# Mutating a nanobody against an Agromyces immunity protein 35 domain

The target was the immunity protein 35 domain-containing protein from Agromyces (the sequence may cover just one domain), and the binder was a 124-residue nanobody.

Target sequence: MLTLDEARAAFDRYAAREPLLIEGTLYVHRWYEDDSDYLPVWGAREFYVDDDHSYARWDQRVVFIDKRTGEVRLEFMPDHLDKIDAMTPVDERR

Starting nanobody: QVQLQESGGGLVQPGGSLRLSCAASGFTSSEYGMSWVRQAPGEGREWVSGIRADGSSTDYADSVKGRFTIARDNVKNTLYLLMDSLKSDDTAVYYCAKSFTDYPYRNEAYYSSWGQGTQVTVSS

This is the structural model for those sequences.
Amino acid sequence: MLTLDEARAAFDRYAAREPLLIEGTLYVHRWYEDDSDYLPVWGAREFYVDDDHSYARWDQRVVFIDKRTGEVRLEFMPDHLDKIDAMTPVDERR
Amino acid sequence: QVQLQESGGGLVQPGGSLRLSCAASGFTSSEYGMSWVRQAPGEGREWVSGIRADGSSTDYADSVKGRFTIARDNVKNTLYLLMDSLKSDDTAVYYCAKSFTDYPYRNEAYYSSWGQGTQVTVSS
Repeated sequence: MLTLDEARAAFDRYAAREPLLIEGTLYVHRWYEDDSDYLPVWGAREFYVDDDHSYARWDQRVVFIDKRTGEVRLEFMPDHLDKIDAMTPVDERR
Repeated sequence: QVQLQESGGGLVQPGGSLRLSCAASGFTSSEYGMSWVRQAPGEGREWVSGIRADGSSTDYADSVKGRFTIARDNVKNTLYLLMDSLKSDDTAVYYCAKSFTDYPYRNEAYYSSWGQGTQVTVSS
């Protein structure tokens, strides 16, 4: 099973290869999980930290990271609301 | 399972005040952002106000800013909307909604759970 640090590394590799279309500075706001996957909540730092709503994302995309394989899957959030609602925040103490 | 129950709606004259409540259960309310969204007859949903999970930041639609106040009590798992200086165009069903994160997005697509709504009617 991937640790949170391994999932962070997987997301960073994914983002380096697949340009995520955001305005502003790429930022992971919080991590969520269920038994199978991690869910990074990403966007612009200017949106999440500075509350500047002009940096909000419009695409409604999410990424799931498989805990067993590290596979990164790009998905459309509204198709997965039941799964996402059951996910819980990761304790991110480093 | 997540449950949200709104109350406090009713009939009020223009210039009046109401306090809406939303009782939440089935999740740790201090971990999630929450919002009020309203829908007038024959219209789409309009995001009204949102509050961060820890209550540290609030946000309001321009149409209600200065008149409405959002608040939360994480001990009671209750979300509030205090509505002052009500106008006829505030007439709508008001819904309580739980964000999928600790952030209260303005886009309703980011809300994973919704209540059944409470009717607010402002007429003279």

The site had a hydrophobic patch where target strand residues Y32, L39 and V41 met helical residues M77, L81 and I84, plus an aromatic pair, F47 and Y48. The target's polar groups included H29 and R30 on a strand, D51 and H53 in a loop, and D85 on a helix. The nanobody engaged this surface mostly through CDR3, with some contacts from CDR1 and CDR2.

Numbering runs sequentially along each chain and follows no antibody scheme. Each mutation was made in the nanobody, on the best design so far, called the parent sequence. Nothing was measured experimentally: the structures and binding effects are all computational predictions.

## Round 1: D102S

D102S was classified as strongly affinity-reducing in the prediction. In CDR3, D102 had formed a salt bridge with target R30 and a hydrogen bond with target H29, while its backbone bonded to target Y32. The serine variant could not be placed reliably on the target. Serine is shorter and uncharged, so losing the pairing with R30 is a plausible cause.

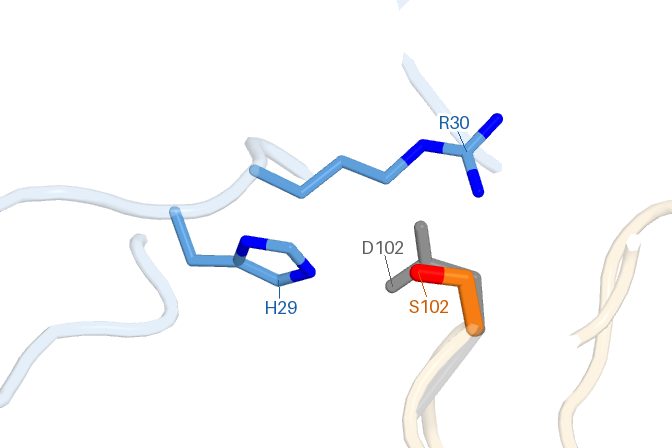
D102S laid onto the parent's pose, with the old side chain in gray, the new one in orange, and target H29 and R30 in blue. Here and below, any dashes link polar atoms that lie close in one sampled model; some don't hold up in repeat predictions, and the text doesn't count them.

## Round 2: Y105F

Y105F likely made the nanobody a much looser binder than the parent sequence, as modelled. This CDR3 tyrosine had rested against target F47 and Y48 and hydrogen-bonded to Y48. Phenylalanine keeps the ring and drops only the hydroxyl, yet no dependable complex emerged. That suggests the polar bond mattered even on this aromatic surface.

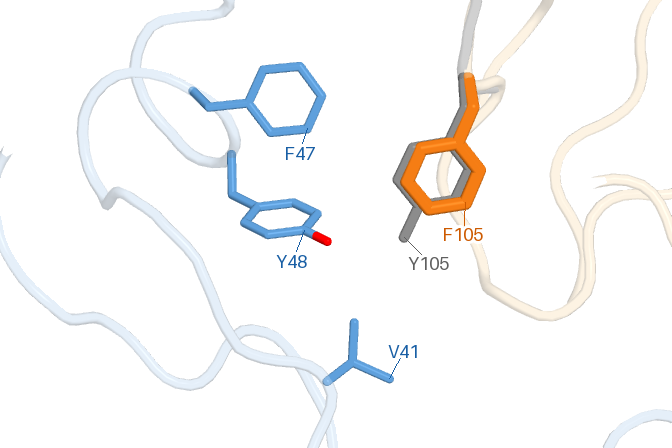
Y105F laid onto the parent's pose, beside target V41, F47 and Y48.

## Round 3: D102N

It would seem that D102N left predicted affinity far lower. Asparagine is about the size of aspartate and can still hydrogen-bond, but it offers target R30 no opposite charge. As with serine, the binding geometry was uncertain. Taken together, the two results point to charge as the likely missing ingredient.

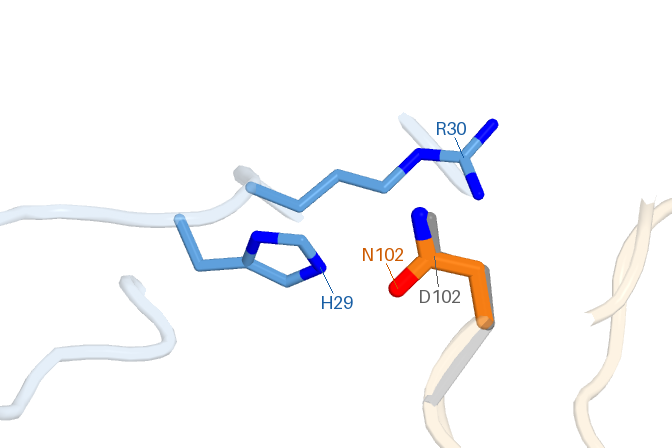
D102N superimposed on the parent's pose, with target H29 and R30.

## Round 4: R106K

The prediction put R106K in the affinity-reducing class. R106, in CDR3, had lain against target H53, and the lysine variant gave no trustworthy pose. Since lysine keeps the positive charge, the difference may lie in arginine's longer reach or its flat guanidinium group, which can sit well against a histidine ring.

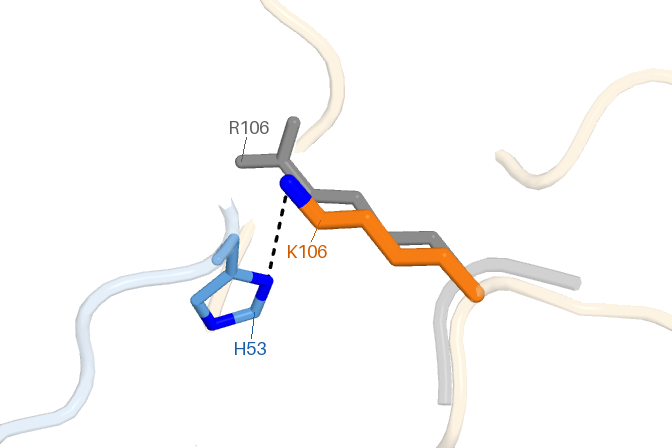
R106K next to target H53.

## Round 5: R106T

R106T was expected to give a looser binder than the parent sequence. Threonine is short and branched, and probably could not reach target H53 as arginine had, although the model was too uncertain to show this. The same argument from reach and shape would cover both replacements.

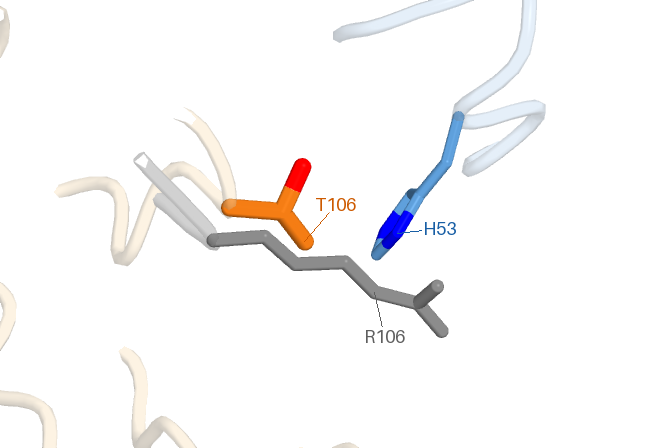
R106T shown with target H53.

## Round 6: E31R

E31R appeared to leave computed affinity much lower. In CDR1, E31 had made a salt bridge with target R30 and touched target P89. No convincing pose was found for the variant. Reversing the charge presumably turned an attraction to R30 into a repulsion.

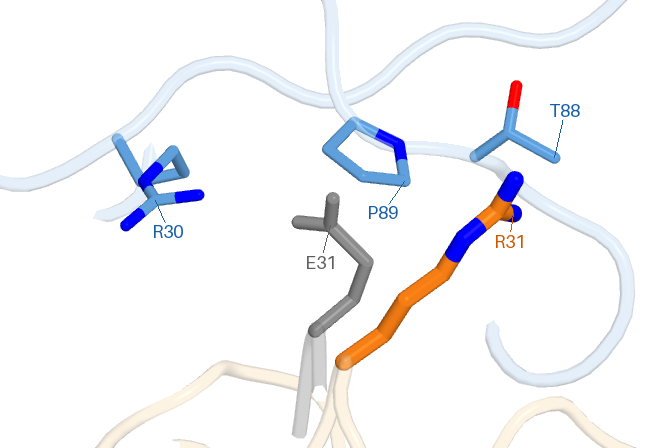
E31R with target R30, T88 and P89.

## Round 7: D59M

For D59M, the predicted classification was affinity-reducing. The nanobody's D59, in CDR2, had hydrogen-bonded to target H53. Methionine is a poor hydrogen-bond partner, so that link was probably lost, though the variant's placement was too doubtful to read contacts from.

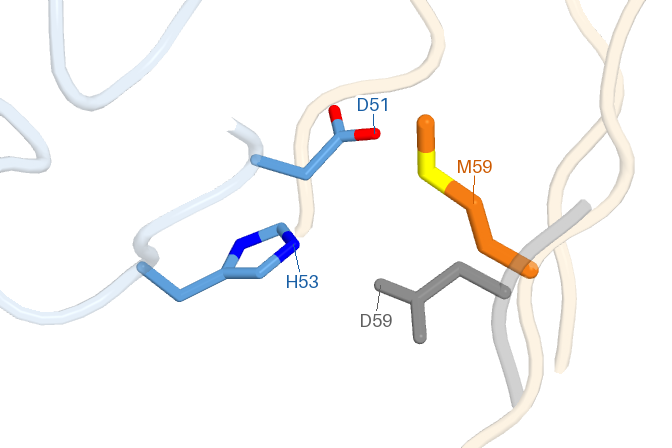
D59M near target D51 and H53.

## Round 8: R52M

R52M likely made for a far looser binder, according to the prediction. R52, in CDR2, had only grazed target H29 and Y48, and the variant had no well-defined pose. Such light contacts do not explain so large an effect. The starting nanobody remained the parent sequence.

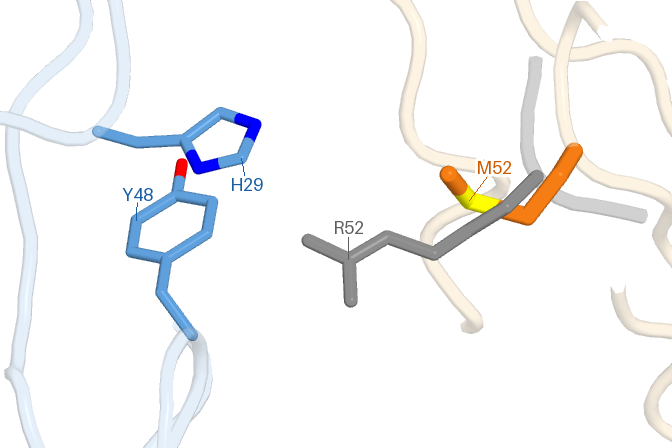
R52M alongside target H29 and Y48.

## Round 9: F100L

It would seem that F100L left predicted affinity higher, and the variant became the parent sequence. In CDR3, F100 had contacted target L39, M77 and I84. Leucine kept M77 and I84, gave up L39, and picked up L81 and D85 on the target's helical side. A smaller, branched hydrophobe may fit that surface better than a flat ring. Nanobody R52 also gained a salt bridge with target D51, which could have contributed.

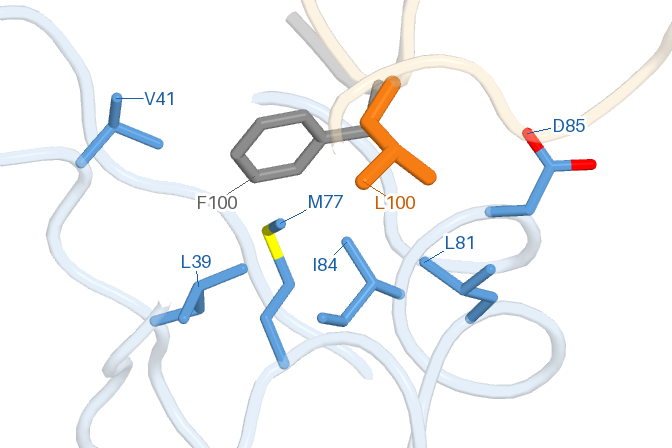
F100L among target L39, V41, M77, L81, I84 and D85.

## Round 10: T101F

T101F was classified as strongly affinity-enhancing in the prediction, and was carried forward along with F100L. In the parent sequence, T101 had packed only against target Y32. Phenylalanine kept that contact and extended to target L39, V41 and I84, probably covering hydrophobic surface that threonine was too small to reach.

Other contacts shifted too. Nanobody Y103 came up against target H29 and traded its hydrogen bond to target D51 for one to the backbone of target Y48. Nanobody R52 lost both its bond to that backbone and its salt bridge with D51. The added packing apparently outweighed those losses.

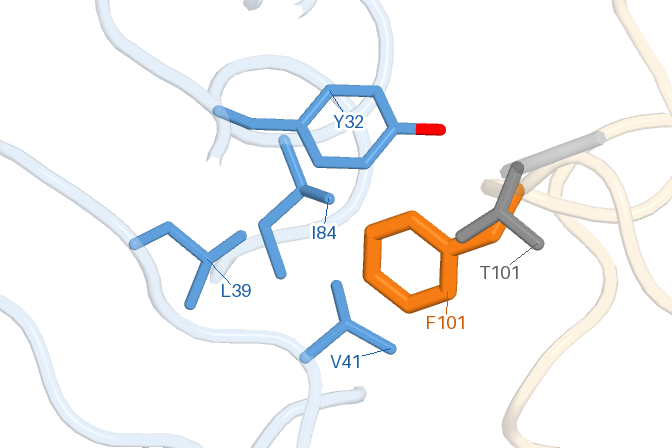
T101F with target Y32, L39, V41 and I84.

## Round 11: S112H

As modelled, S112H made the binder neither appreciably tighter nor looser, and it was not kept. S112, in CDR3, had touched and hydrogen-bonded to target D85. Histidine contacted target L81, D82 and D85, with the hydrogen bond moving to D82.

Elsewhere, gains included a contact between nanobody E31 and target P89, while losses included the bond from nanobody S57 to target D51 and the packing of nanobody L100 against target L81. These changes may have roughly cancelled.

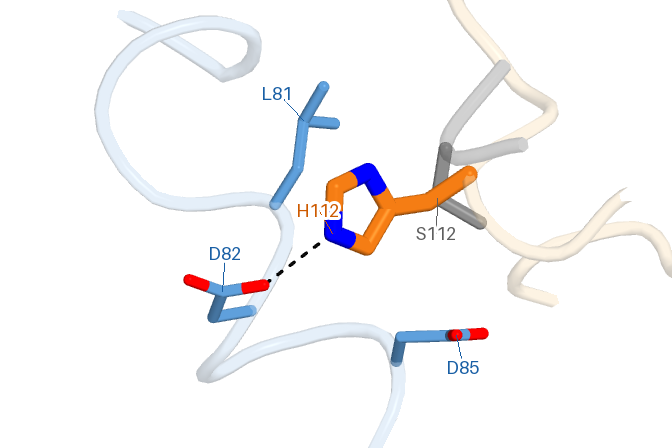
S112H beside target L81, D82 and D85.

## Round 12: S112D

S112D appeared to leave computed affinity far lower. Where serine had hydrogen-bonded to target D85, aspartate put a negative charge close to that carboxylate. Repulsion is the likeliest explanation, and since the larger histidine was tolerated, bulk alone is an unlikely one.

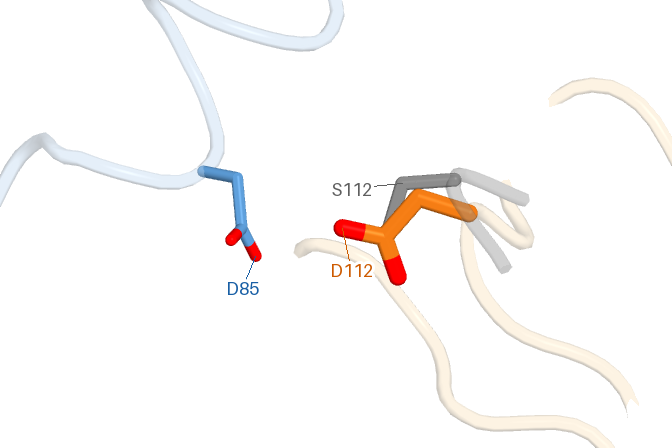
S112D next to target D85.

## Round 13: D102P

The prediction classed D102P as affinity-reducing. The hydrogen bond to target H29 and the salt bridge with target R30 disappeared, and proline merely brushed those residues and target Y32. Nanobody R52 and Y110 gained polar contacts, apparently too little to compensate. This again fits a preference for negative charge at 102. The penalty was milder than for serine or asparagine, but those were tested on a different parent sequence.

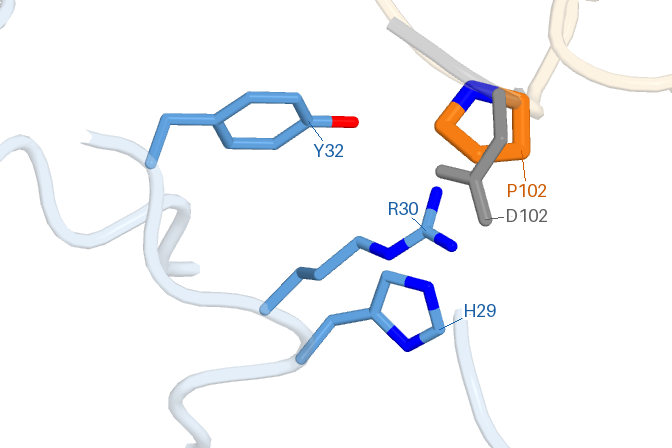
D102P with target H29, R30 and Y32.

## Round 14: Y110S

Y110S was expected to bind about as tightly as the parent sequence, which stayed in place. The CDR3 tyrosine had leaned on target M77, whereas serine scarcely reached it. Nanobody Y103 also lost its bond to the backbone of target Y48. Neither interaction seems to have contributed much in this background.

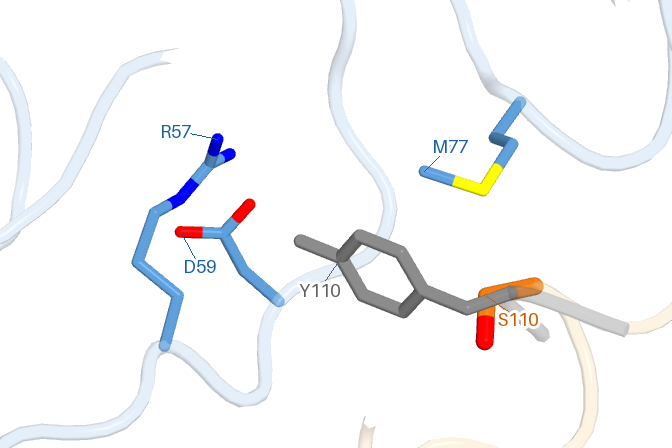
Y110S near target R57, D59 and M77.

## Round 15: Y103L

It would seem that Y103L left predicted affinity about where it was, so the tyrosine stayed. Leucine preserved the packing against target H29, F47 and Y48 but lost the hydrogen bond to the Y48 backbone. Meanwhile, nanobody R52 bonded to that backbone and formed a salt bridge with target D51. Packing may be the main job of position 103, or R52 may have made up the difference.

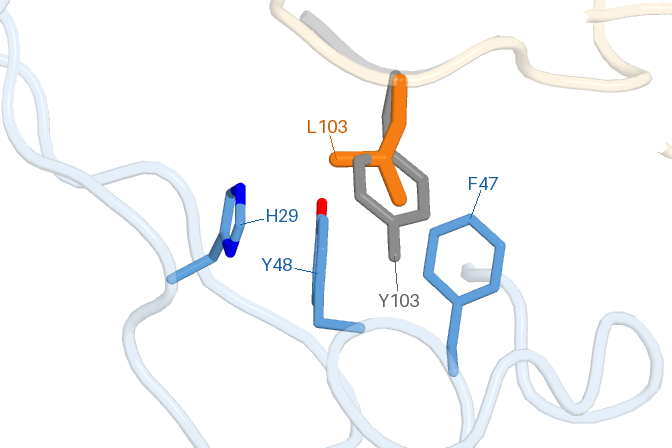
Y103L with target H29, F47 and Y48.

## Round 16: Y105R

Y105R fell into the affinity-reducing class in the prediction. Like tyrosine, arginine contacted target F47 and hydrogen-bonded to target Y48, so the contacts alone do not account for the drop. Read alongside Y105F, the result suggests that this spot prefers an aromatic ring and a hydrogen-bonding group together.

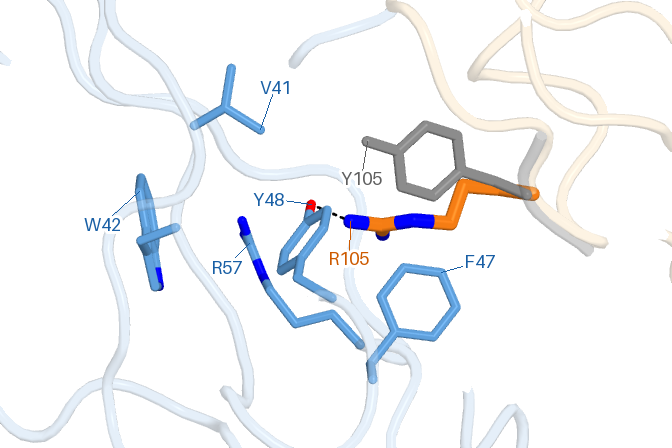
Y105R among target V41, W42, F47, Y48 and R57.

## Round 17: L100F

L100F likely made the nanobody a looser binder in the model, and leucine was retained. The restored phenylalanine touched target L81, I84 and D85 but lacked leucine's contact with target M77. That loss cannot be the whole story, because F100 had reached M77 in the starting design. Leucine was favored with either threonine or phenylalanine at 101, which points to a better fit of shape.

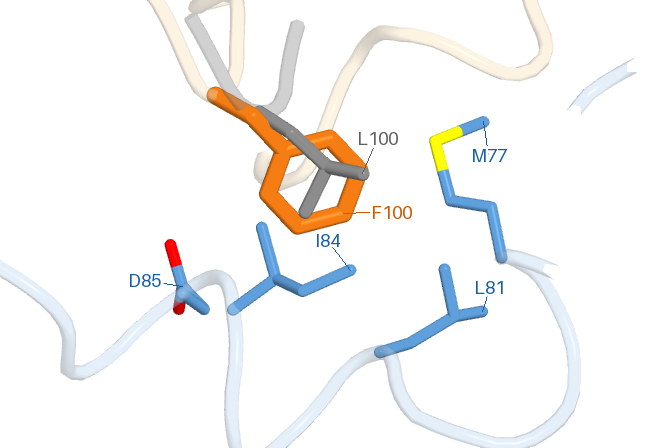
L100F with target M77, L81, I84 and D85.

## The best design and what this target wants

The best design was F100L+T101F, predicted to bind far better than the starting nanobody, with a confidently modelled interface.

Final sequence: QVQLQESGGGLVQPGGSLRLSCAASGFTSSEYGMSWVRQAPGEGREWVSGIRADGSSTDYADSVKGRFTIARDNVKNTLYLLMDSLKSDDTAVYYCAKSLFDYPYRNEAYYSSWGQGTQVTVSS

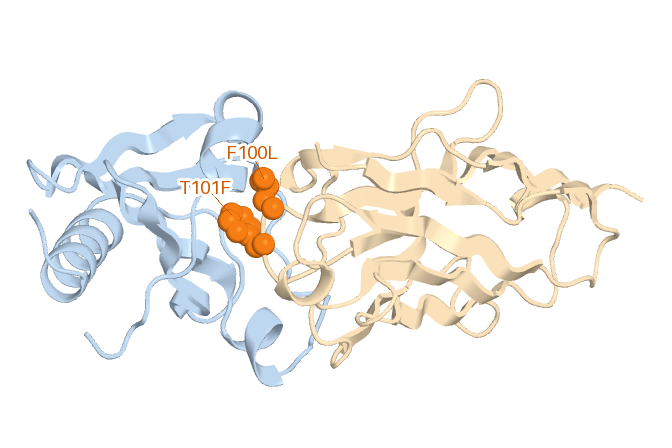
The whole final complex, with the target in pale blue, the nanobody in pale orange, and the F100L+T101F side chains as orange spheres.

The predictions favor a CDR3 that covers the target's hydrophobic patch, with leucine at 100 against target M77, L81 and I84, and phenylalanine at 101 across target Y32, L39, V41 and I84. Beside these, they favor aspartate at 102 for target H29 and R30, and tyrosine at 105 for target F47 and Y48.

On the starting background, they also favored keeping nanobody E31, R52, D59 and R106, though few alternatives were tried. There was more latitude at 103, 110 and 112, where leucine, serine and histidine, respectively, were each tolerated. Nanobody K98 paired with target D85 in both the starting and final designs, but its contribution went untested.

The predictions argue most clearly against putting a positive charge opposite target R30, putting a negative charge beside target D85, or removing the charge at 102. They also caution against assuming that a conservative swap is safe, since D102N, Y105F and R106K all lowered computed affinity.